Target, large ribosomal subunit protein bL21: MYAVFQSGGKQHRVSEGQTIRLEKLDIATGETIEFDQVLMIANGEEINIGAPLVDGGKIKAEIIAHGRGEKIKIVKFRRRKHYRKQQGHRQWFTDVKITGISA

Starting nanobody, numbered sequentially along its chain: ELQLVESGGGLVQAGGSLTVSCAASGRISNTLLMGWSRQAPGKERELVAGIFYYGITFYADSVKGRFTISRDNAKNTLYLQMNSLKPEDTAMYYCAAWARNGGSNRVTANDAYWGQGTQVTVSG

Predicted structure:
Amino acid sequence: MYAVFQSGGKQHRVSEGQTIRLEKLDIATGETIEFDQVLMIANGEEINIGAPLVDGGKIKAEIIAHGRGEKIKIVKFRRRKHYRKQQGHRQWFTDVKITGISA
Amino acid sequence: ELQLVESGGGLVQAGGSLTVSCAASGRISNTLLMGWSRQAPGKERELVAGIFYYGITFYADSVKGRFTISRDNAKNTLYLQMNSLKPEDTAMYYCAAWARNGGSNRVTANDAYWGQGTQVTVSG
Repeated sequence: MYAVFQSGGKQHRVSEGQTIRLEKLDIATGETIEFDQVLMIANGEEINIGAPLVDGGKIKAEIIAHGRGEKIKIVKFRRRKHYRKQQGHRQWFTDVKITGISA
Repeated sequence: ELQLVESGGGLVQAGGSLTVSCAASGRISNTLLMGWSRQAPGKERELVAGIFYYGITFYADSVKGRFTISRDNAKNTLYLQMNSLKPEDTAMYYCAAWARNGGSNRVTANDAYWGQGTQVTVSG
């Protein structure tokens, strides 16, 4: 059984027990969250495809950790100077463990 | 009737790239989801990439960041661009489409249209 849901403008294909990395969520480690932007739930041969959301679709997850990822090099070109300016930029993330998928 | 024909499979070295294509003919307007599934020897079929009728895509973790699904509506053709290929990507790749069944978005394998598959072999 797996589902596809949307969080932070990104789509995630997940199964129960899976840990995934999302864009930062402002929720404490150890707490739970429900995602309701569920696009699809596949259970064996039966597939429930949303139009665009699955009615009553919910994905439960536990907050495992927060952190900052590796630096992402951002290259900026300034038109009048024609040079590259590199900035270190770290994206904040939240790791969650999928604990339930239901509709 | 919707028909799907895959092409573009072949042998490629690890780290290489390959594009597989799926030509769709017949009625595609009721399609809710199109995608690419793969089946390696001794493994179950896995839906590795999908595109919903409204254009949003998704990927299995094993291919995310390496594979890109896209659709050309003018040619009724679905593509899978596979980059940074690994030996574990070796499989038969099937194009699939799920169409609405009697006004319901609940579909089964019997409601799916499948192509014949195209073999992708990645040598190390």

All structures and outcomes described here are computed predictions, and none has been measured in an experiment.

## Variant 1: F52Y

The binder's F52, in CDR2, rests against target L39, M40 and I49. What happens when F52Y adds a hydroxyl to its ring?

Prediction: The edit is predicted to be severely damaging. No reliable bound arrangement emerges, so Y52 cannot be assigned contacts. This hydrophobic patch probably offers the hydroxyl neither room nor a hydrogen-bond partner. The starting sequence remains the working design.

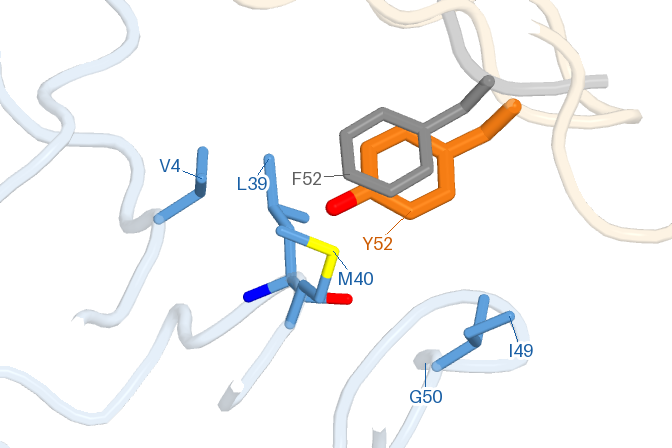
F52Y beside target V4, L39, M40, I49 and G50, with the old side chain gray, the new one orange and target residues blue. In every panel, a dashed line is a polar contact in that particular model; the discussion ignores those that don't recur across predictions.

## Variant 2: T57S

In the binder's CDR2, T57 only grazes target Q11. Does removing a methyl group through T57S matter?

Prediction: T57S is predicted to be tolerated, with no real change. Serine grazes Q11 in the same way, suggesting that the methyl contributes little. The working design keeps T57.

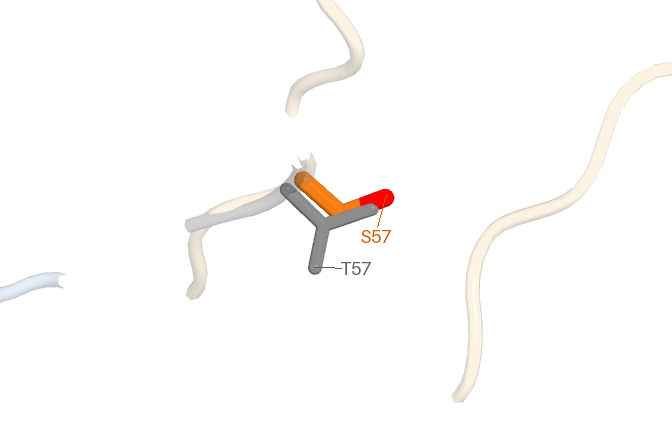
T57S, with no target residue near enough to draw.

## Variant 3: Y54L

The binder's Y54, in CDR2, lies against target P52 and hydrogen-bonds to its backbone. How does the aliphatic replacement Y54L fare?

Prediction: Leucine is predicted to be damaging, and Y54 stays. L54 has no hydrogen bond and only brushes P52. New packing of binder I56 against target L39, and of binder V107 against target I49, apparently cannot make up for the lost ring and hydroxyl.

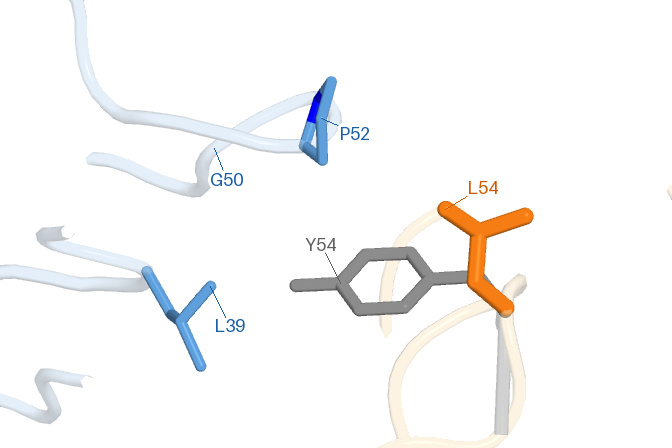
Y54L with target L39, G50 and P52.

## Variant 4: R106K

In CDR3, binder R106 forms a salt bridge with target E46 and leans on target N48. What follows from R106K, which keeps the positive charge?

Prediction: The swap is predicted to be neutral and is not carried forward. K106 still meets N48, but the salt bridge disappears, as does packing between binder N105 and target I49. The bridge seems dispensable, perhaps because water competes for surface charges.

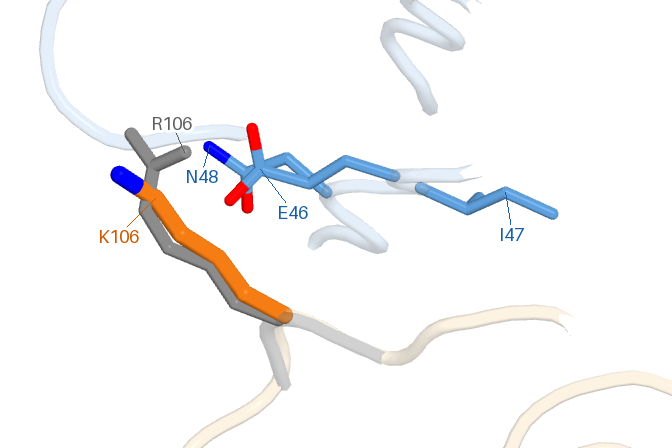
R106K beside target E46, I47 and N48.

## Variant 5: I28T

The binder's I28, in CDR1, makes no lasting contact with the target. What does the smaller, more polar side chain of I28T do?

Prediction: It is predicted to be tolerated, without benefit. T28 does not engage the target either, which likely explains the indifference. I28 is retained.

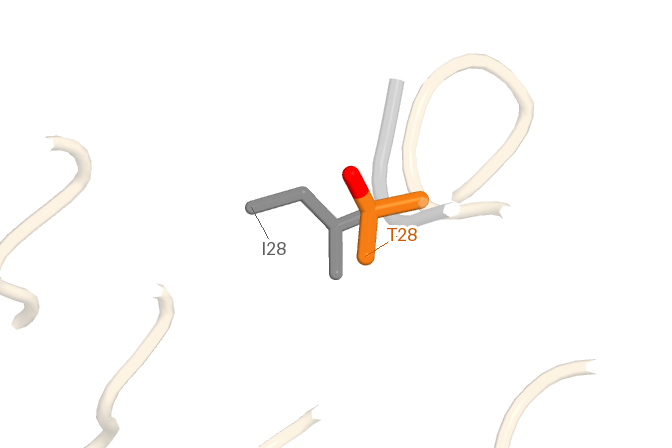
I28T, with no target residue within drawing range.

## Variant 6: Y59F

Binder Y59, in CDR2, makes only glancing contact with target R13. What is the effect of deleting its hydroxyl with Y59F?

Prediction: The deletion is predicted to be neutral, so Y59 stays. Phenylalanine keeps the same faint contact, and the hydroxyl appears to do little for the interface.

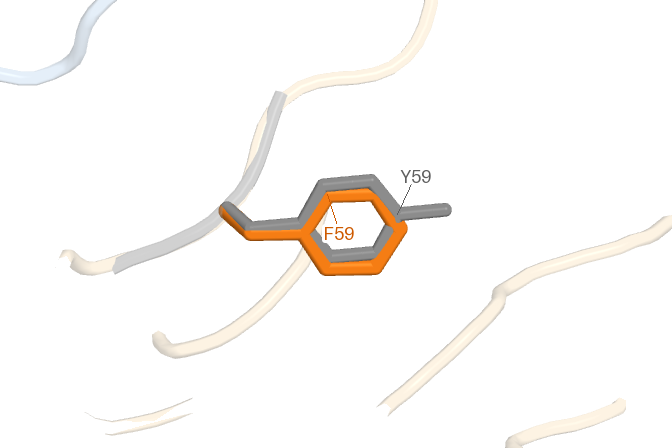
Y59F, with no target residue close enough to show.

## Variant 7: Y54V

Y54V puts a short, branched side chain where the binder's tyrosine meets the ring and backbone of target P52. How does this compare with the working design?

Prediction: Y54V is predicted to be damaging and is set aside. Valine makes no persistent target contact, although binder V107 gains packing against target I49. Together with leucine, this suggests that hydrophobicity alone cannot replace tyrosine's reach and hydrogen bond.

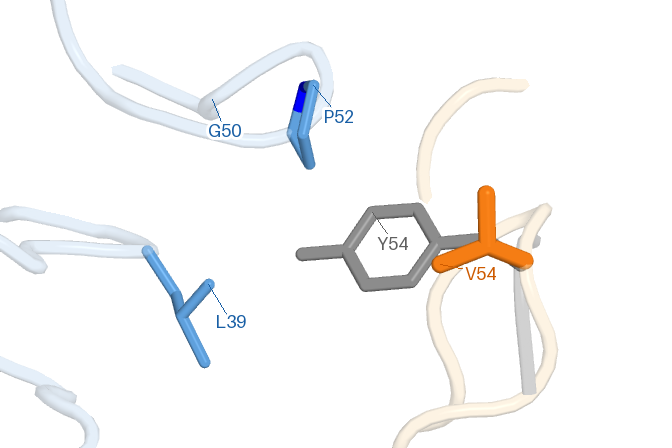
Y54V with target L39, G50 and P52.

## Variant 8: F58D

The ring of binder F58, in CDR2, sits against target V4 and M40. What happens when F58D replaces it with a small acid?

Prediction: This substantial chemical change is predicted to be tolerated, with no net gain. D58 keeps V4, loses M40 and forms a salt bridge with target R13. Binder L47 adds a backbone hydrogen bond to R13, and binder I56 meets target L39.

Meanwhile, binder D61 loses its hydrogen bond to target Q18, and binder N105 loses its packing and side-chain hydrogen bond with target I49. The gains and losses plausibly cancel. The working design keeps F58.

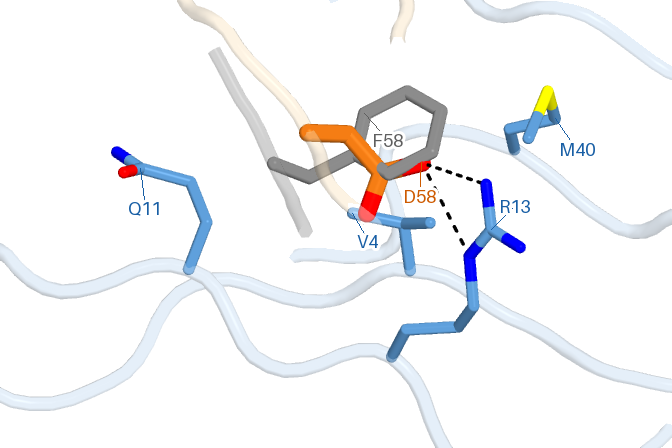
F58D among target V4, Q11, R13 and M40.

## Variant 9: L33I

In CDR1, binder L33 presses against target I49. Does it matter that L33I moves the side chain's branch closer to the backbone?

Prediction: Yes, the edit is predicted to be severely damaging, and L33 stays. No dependable complex is obtained, so there are no new contacts to explain the result. Since the two residues share size and hydrophobicity, a requirement for leucine's shape is a reasonable inference.

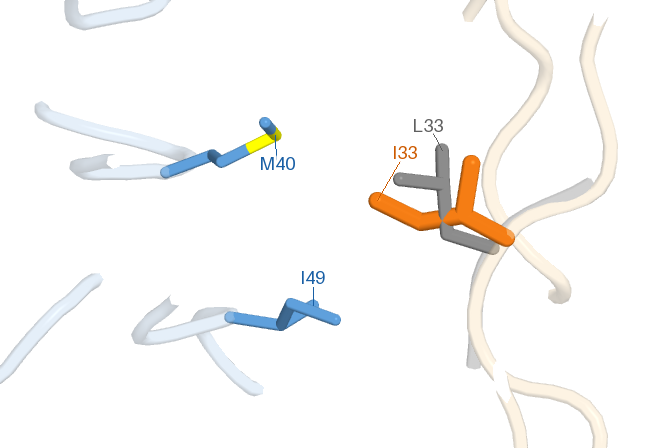
L33I beside target M40 and I49.

## Variant 10: Y53R

The binder's Y53, in CDR2, lies against target A51. What comes of introducing a flexible, charged side chain through Y53R?

Prediction: Arginine is predicted to be tolerated, but brings no advantage and is not adopted. R53 has no stable target contact, while binder I56 and V107 pick up target L39 and I49, respectively. The A51 contact may be minor, or these gains may offset its loss.

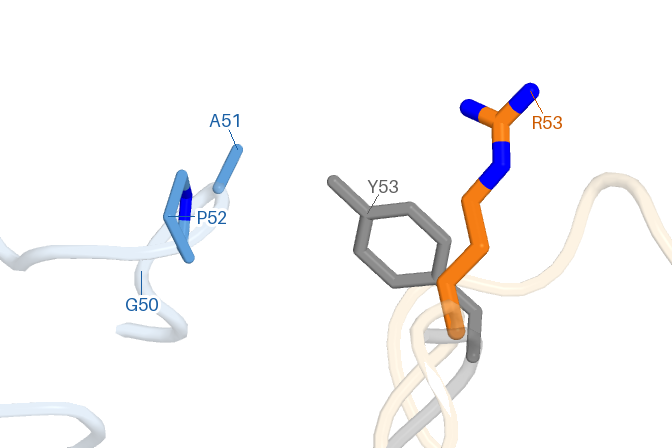
Y53R with target G50, A51 and P52.

## Variant 11: T108S

Binder T108, in CDR3, just brushes target E45. How does the design respond to T108S?

Prediction: The edit is predicted to be neutral. Serine brushes E45 too, so threonine's methyl probably matters little here. T108 remains.

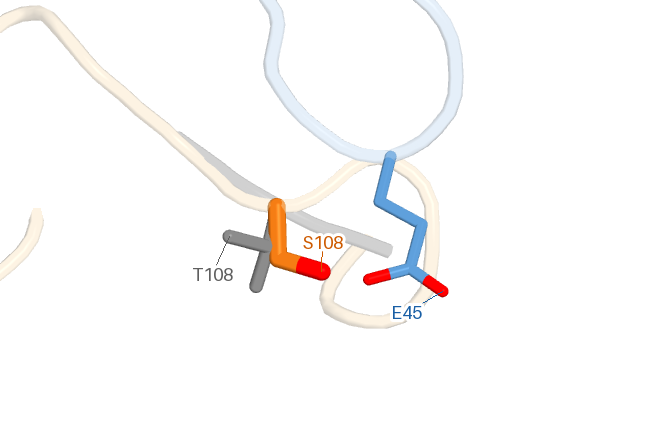
T108S near target E45.

## Variant 12: L33W

L33W places a large aromatic ring where the binder's leucine meets target I49. What does the extra bulk do?

Prediction: Tryptophan is predicted to be severely damaging, leaving no trustworthy bound structure. It may simply be too large. Because isoleucine also fails, this position seems sensitive to shape as well as size, and the working design retains L33.

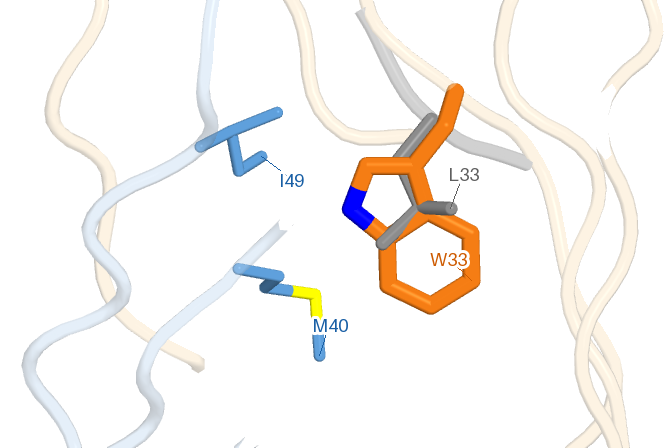
L33W overlaid on the working design's pose, with target M40 and I49.

## Variant 13: A109M

In CDR3, binder A109 scarcely reaches target E45. What happens when A109M supplies a longer, flexible hydrophobic side chain?

Prediction: A109M is predicted to be advantageous and joins the working design. M109 lies against target I47, and its backbone hydrogen-bonds to that of E45. Binder I56 and V107 gain packing with target L39 and I49, respectively, while the salt bridge from binder R106 to target E46 is lost.

Methionine plausibly covers hydrophobic surface on I47 and settles CDR3 along the target strand. The I56 and V107 contacts also appear in variants that bring no benefit, so they are unlikely to be the whole explanation.

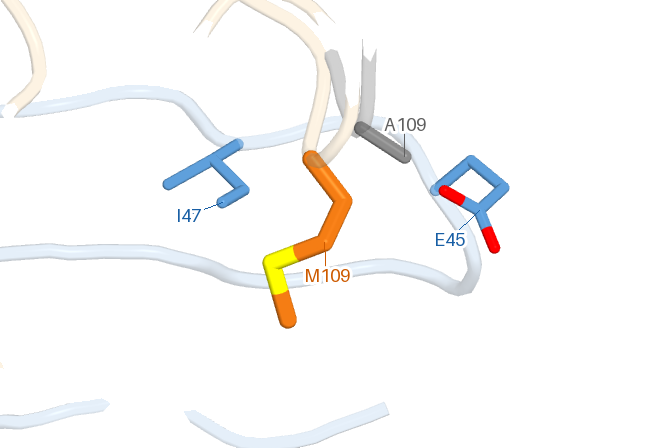
A109M beside target E45 and I47.

## Variant 14: T108K

With M109 next door, binder T108 still only grazes target E45. What does T108K achieve by placing a positive charge near this acid?

Prediction: Lysine is predicted to be tolerated, with no overall change, and is not kept. K108 grazes E45 without forming a salt bridge. Binder M109 gains packing against E45, while binder V107 loses it against target I49. Being near an opposite charge is apparently not enough.

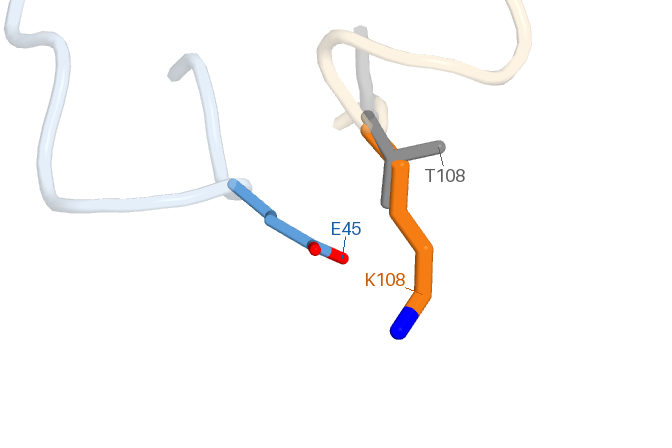
T108K near target E45.

## Variant 15: I56A

In the working design, I56 of the binder's CDR2 contacts target Q11 and L39. What results when I56A trims it to a methyl group?

Prediction: The trim is predicted to be advantageous, and the working design now carries both I56A and A109M. A56 keeps Q11 and gives up L39, with nothing gained elsewhere. The contacts do not explain the benefit, though relief of crowding is one possibility.

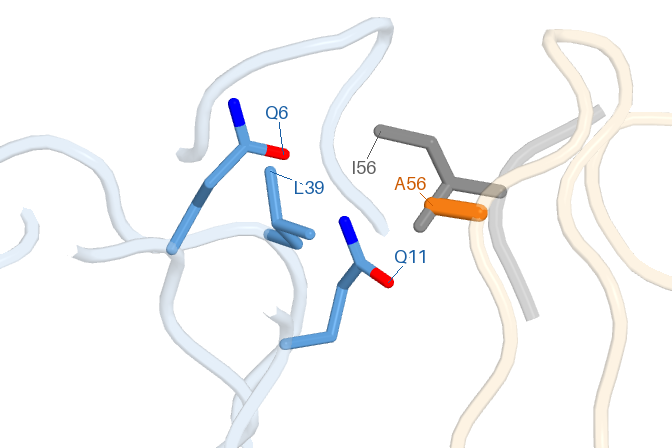
I56A with target Q6, Q11 and L39.

## Variant 16: T108K

With A56 in place, binder T108 lightly touches target E45 and I47. How does T108K fare in this setting?

Prediction: Again the edit is predicted to be neutral, and T108 stays. K108 only skims E45, and binder V107 loses its packing against target I49. As with serine, the side chain probably lies too far toward the rim to matter much.

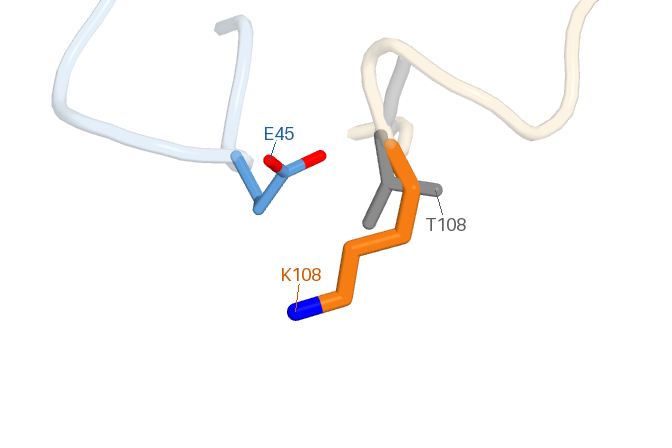
T108K shown with target E45.

## Variant 17: F52M

Binder F52 sits on target L39, M40 and I49. What happens when F52M exchanges its rigid ring for a flexible hydrophobic chain?

Prediction: Methionine is predicted to be damaging, so F52 is retained. M52 keeps L39 and M40 and reaches target V4, but leaves I49. Binder W98, N105 and V107 also lose their packing against I49, although V107 gains target I47 and binder T108 gains target E45. Considering tyrosine as well, the site seems to favor a flat, wholly nonpolar ring that helps organize the cluster around I49.

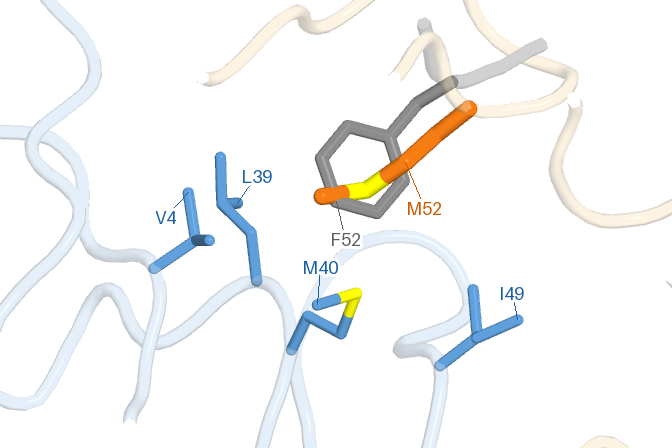
F52M among target V4, L39, M40 and I49.

## The resulting design

The best design overall carries I56A and A109M: ELQLVESGGGLVQAGGSLTVSCAASGRISNTLLMGWSRQAPGKERELVAGIFYYGATFYADSVKGRFTISRDNAKNTLYLQMNSLKPEDTAMYYCAAWARNGGSNRVTMNDAYWGQGTQVTVSG

Together, these edits are predicted to be strongly advantageous relative to the start, and the interface is modelled with confidence.

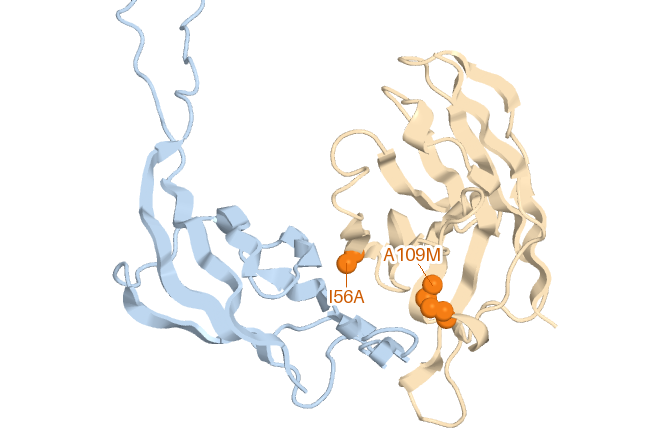
The whole final complex, with the target pale blue, the binder pale orange and the side chains changed by I56A and A109M as orange spheres.

## What this target wants

The predictions favor a closely fitted hydrophobic core around target L39, M40 and I49, with leucine at binder position 33 and phenylalanine at 52. Binder L32 and W98 also line this core but are untested. At position 54, tyrosine is favored, probably because it both covers target P52 and hydrogen-bonds to its backbone.

In CDR3, the backbones of binder N105, V107 and M109 pair with those of target I49, I47 and E45, respectively. Methionine, which reaches I47, is preferred over alanine at binder position 109, whereas the small alanine is preferred over isoleucine at 56.

The edits tried at binder positions 28, 53, 57, 58, 59, 106 and 108 make little difference, and salt bridges show no clear benefit. The predictions argue against altered branching or added bulk at 33, a hydroxyl or a flexible chain at 52, and shorter aliphatic side chains at 54.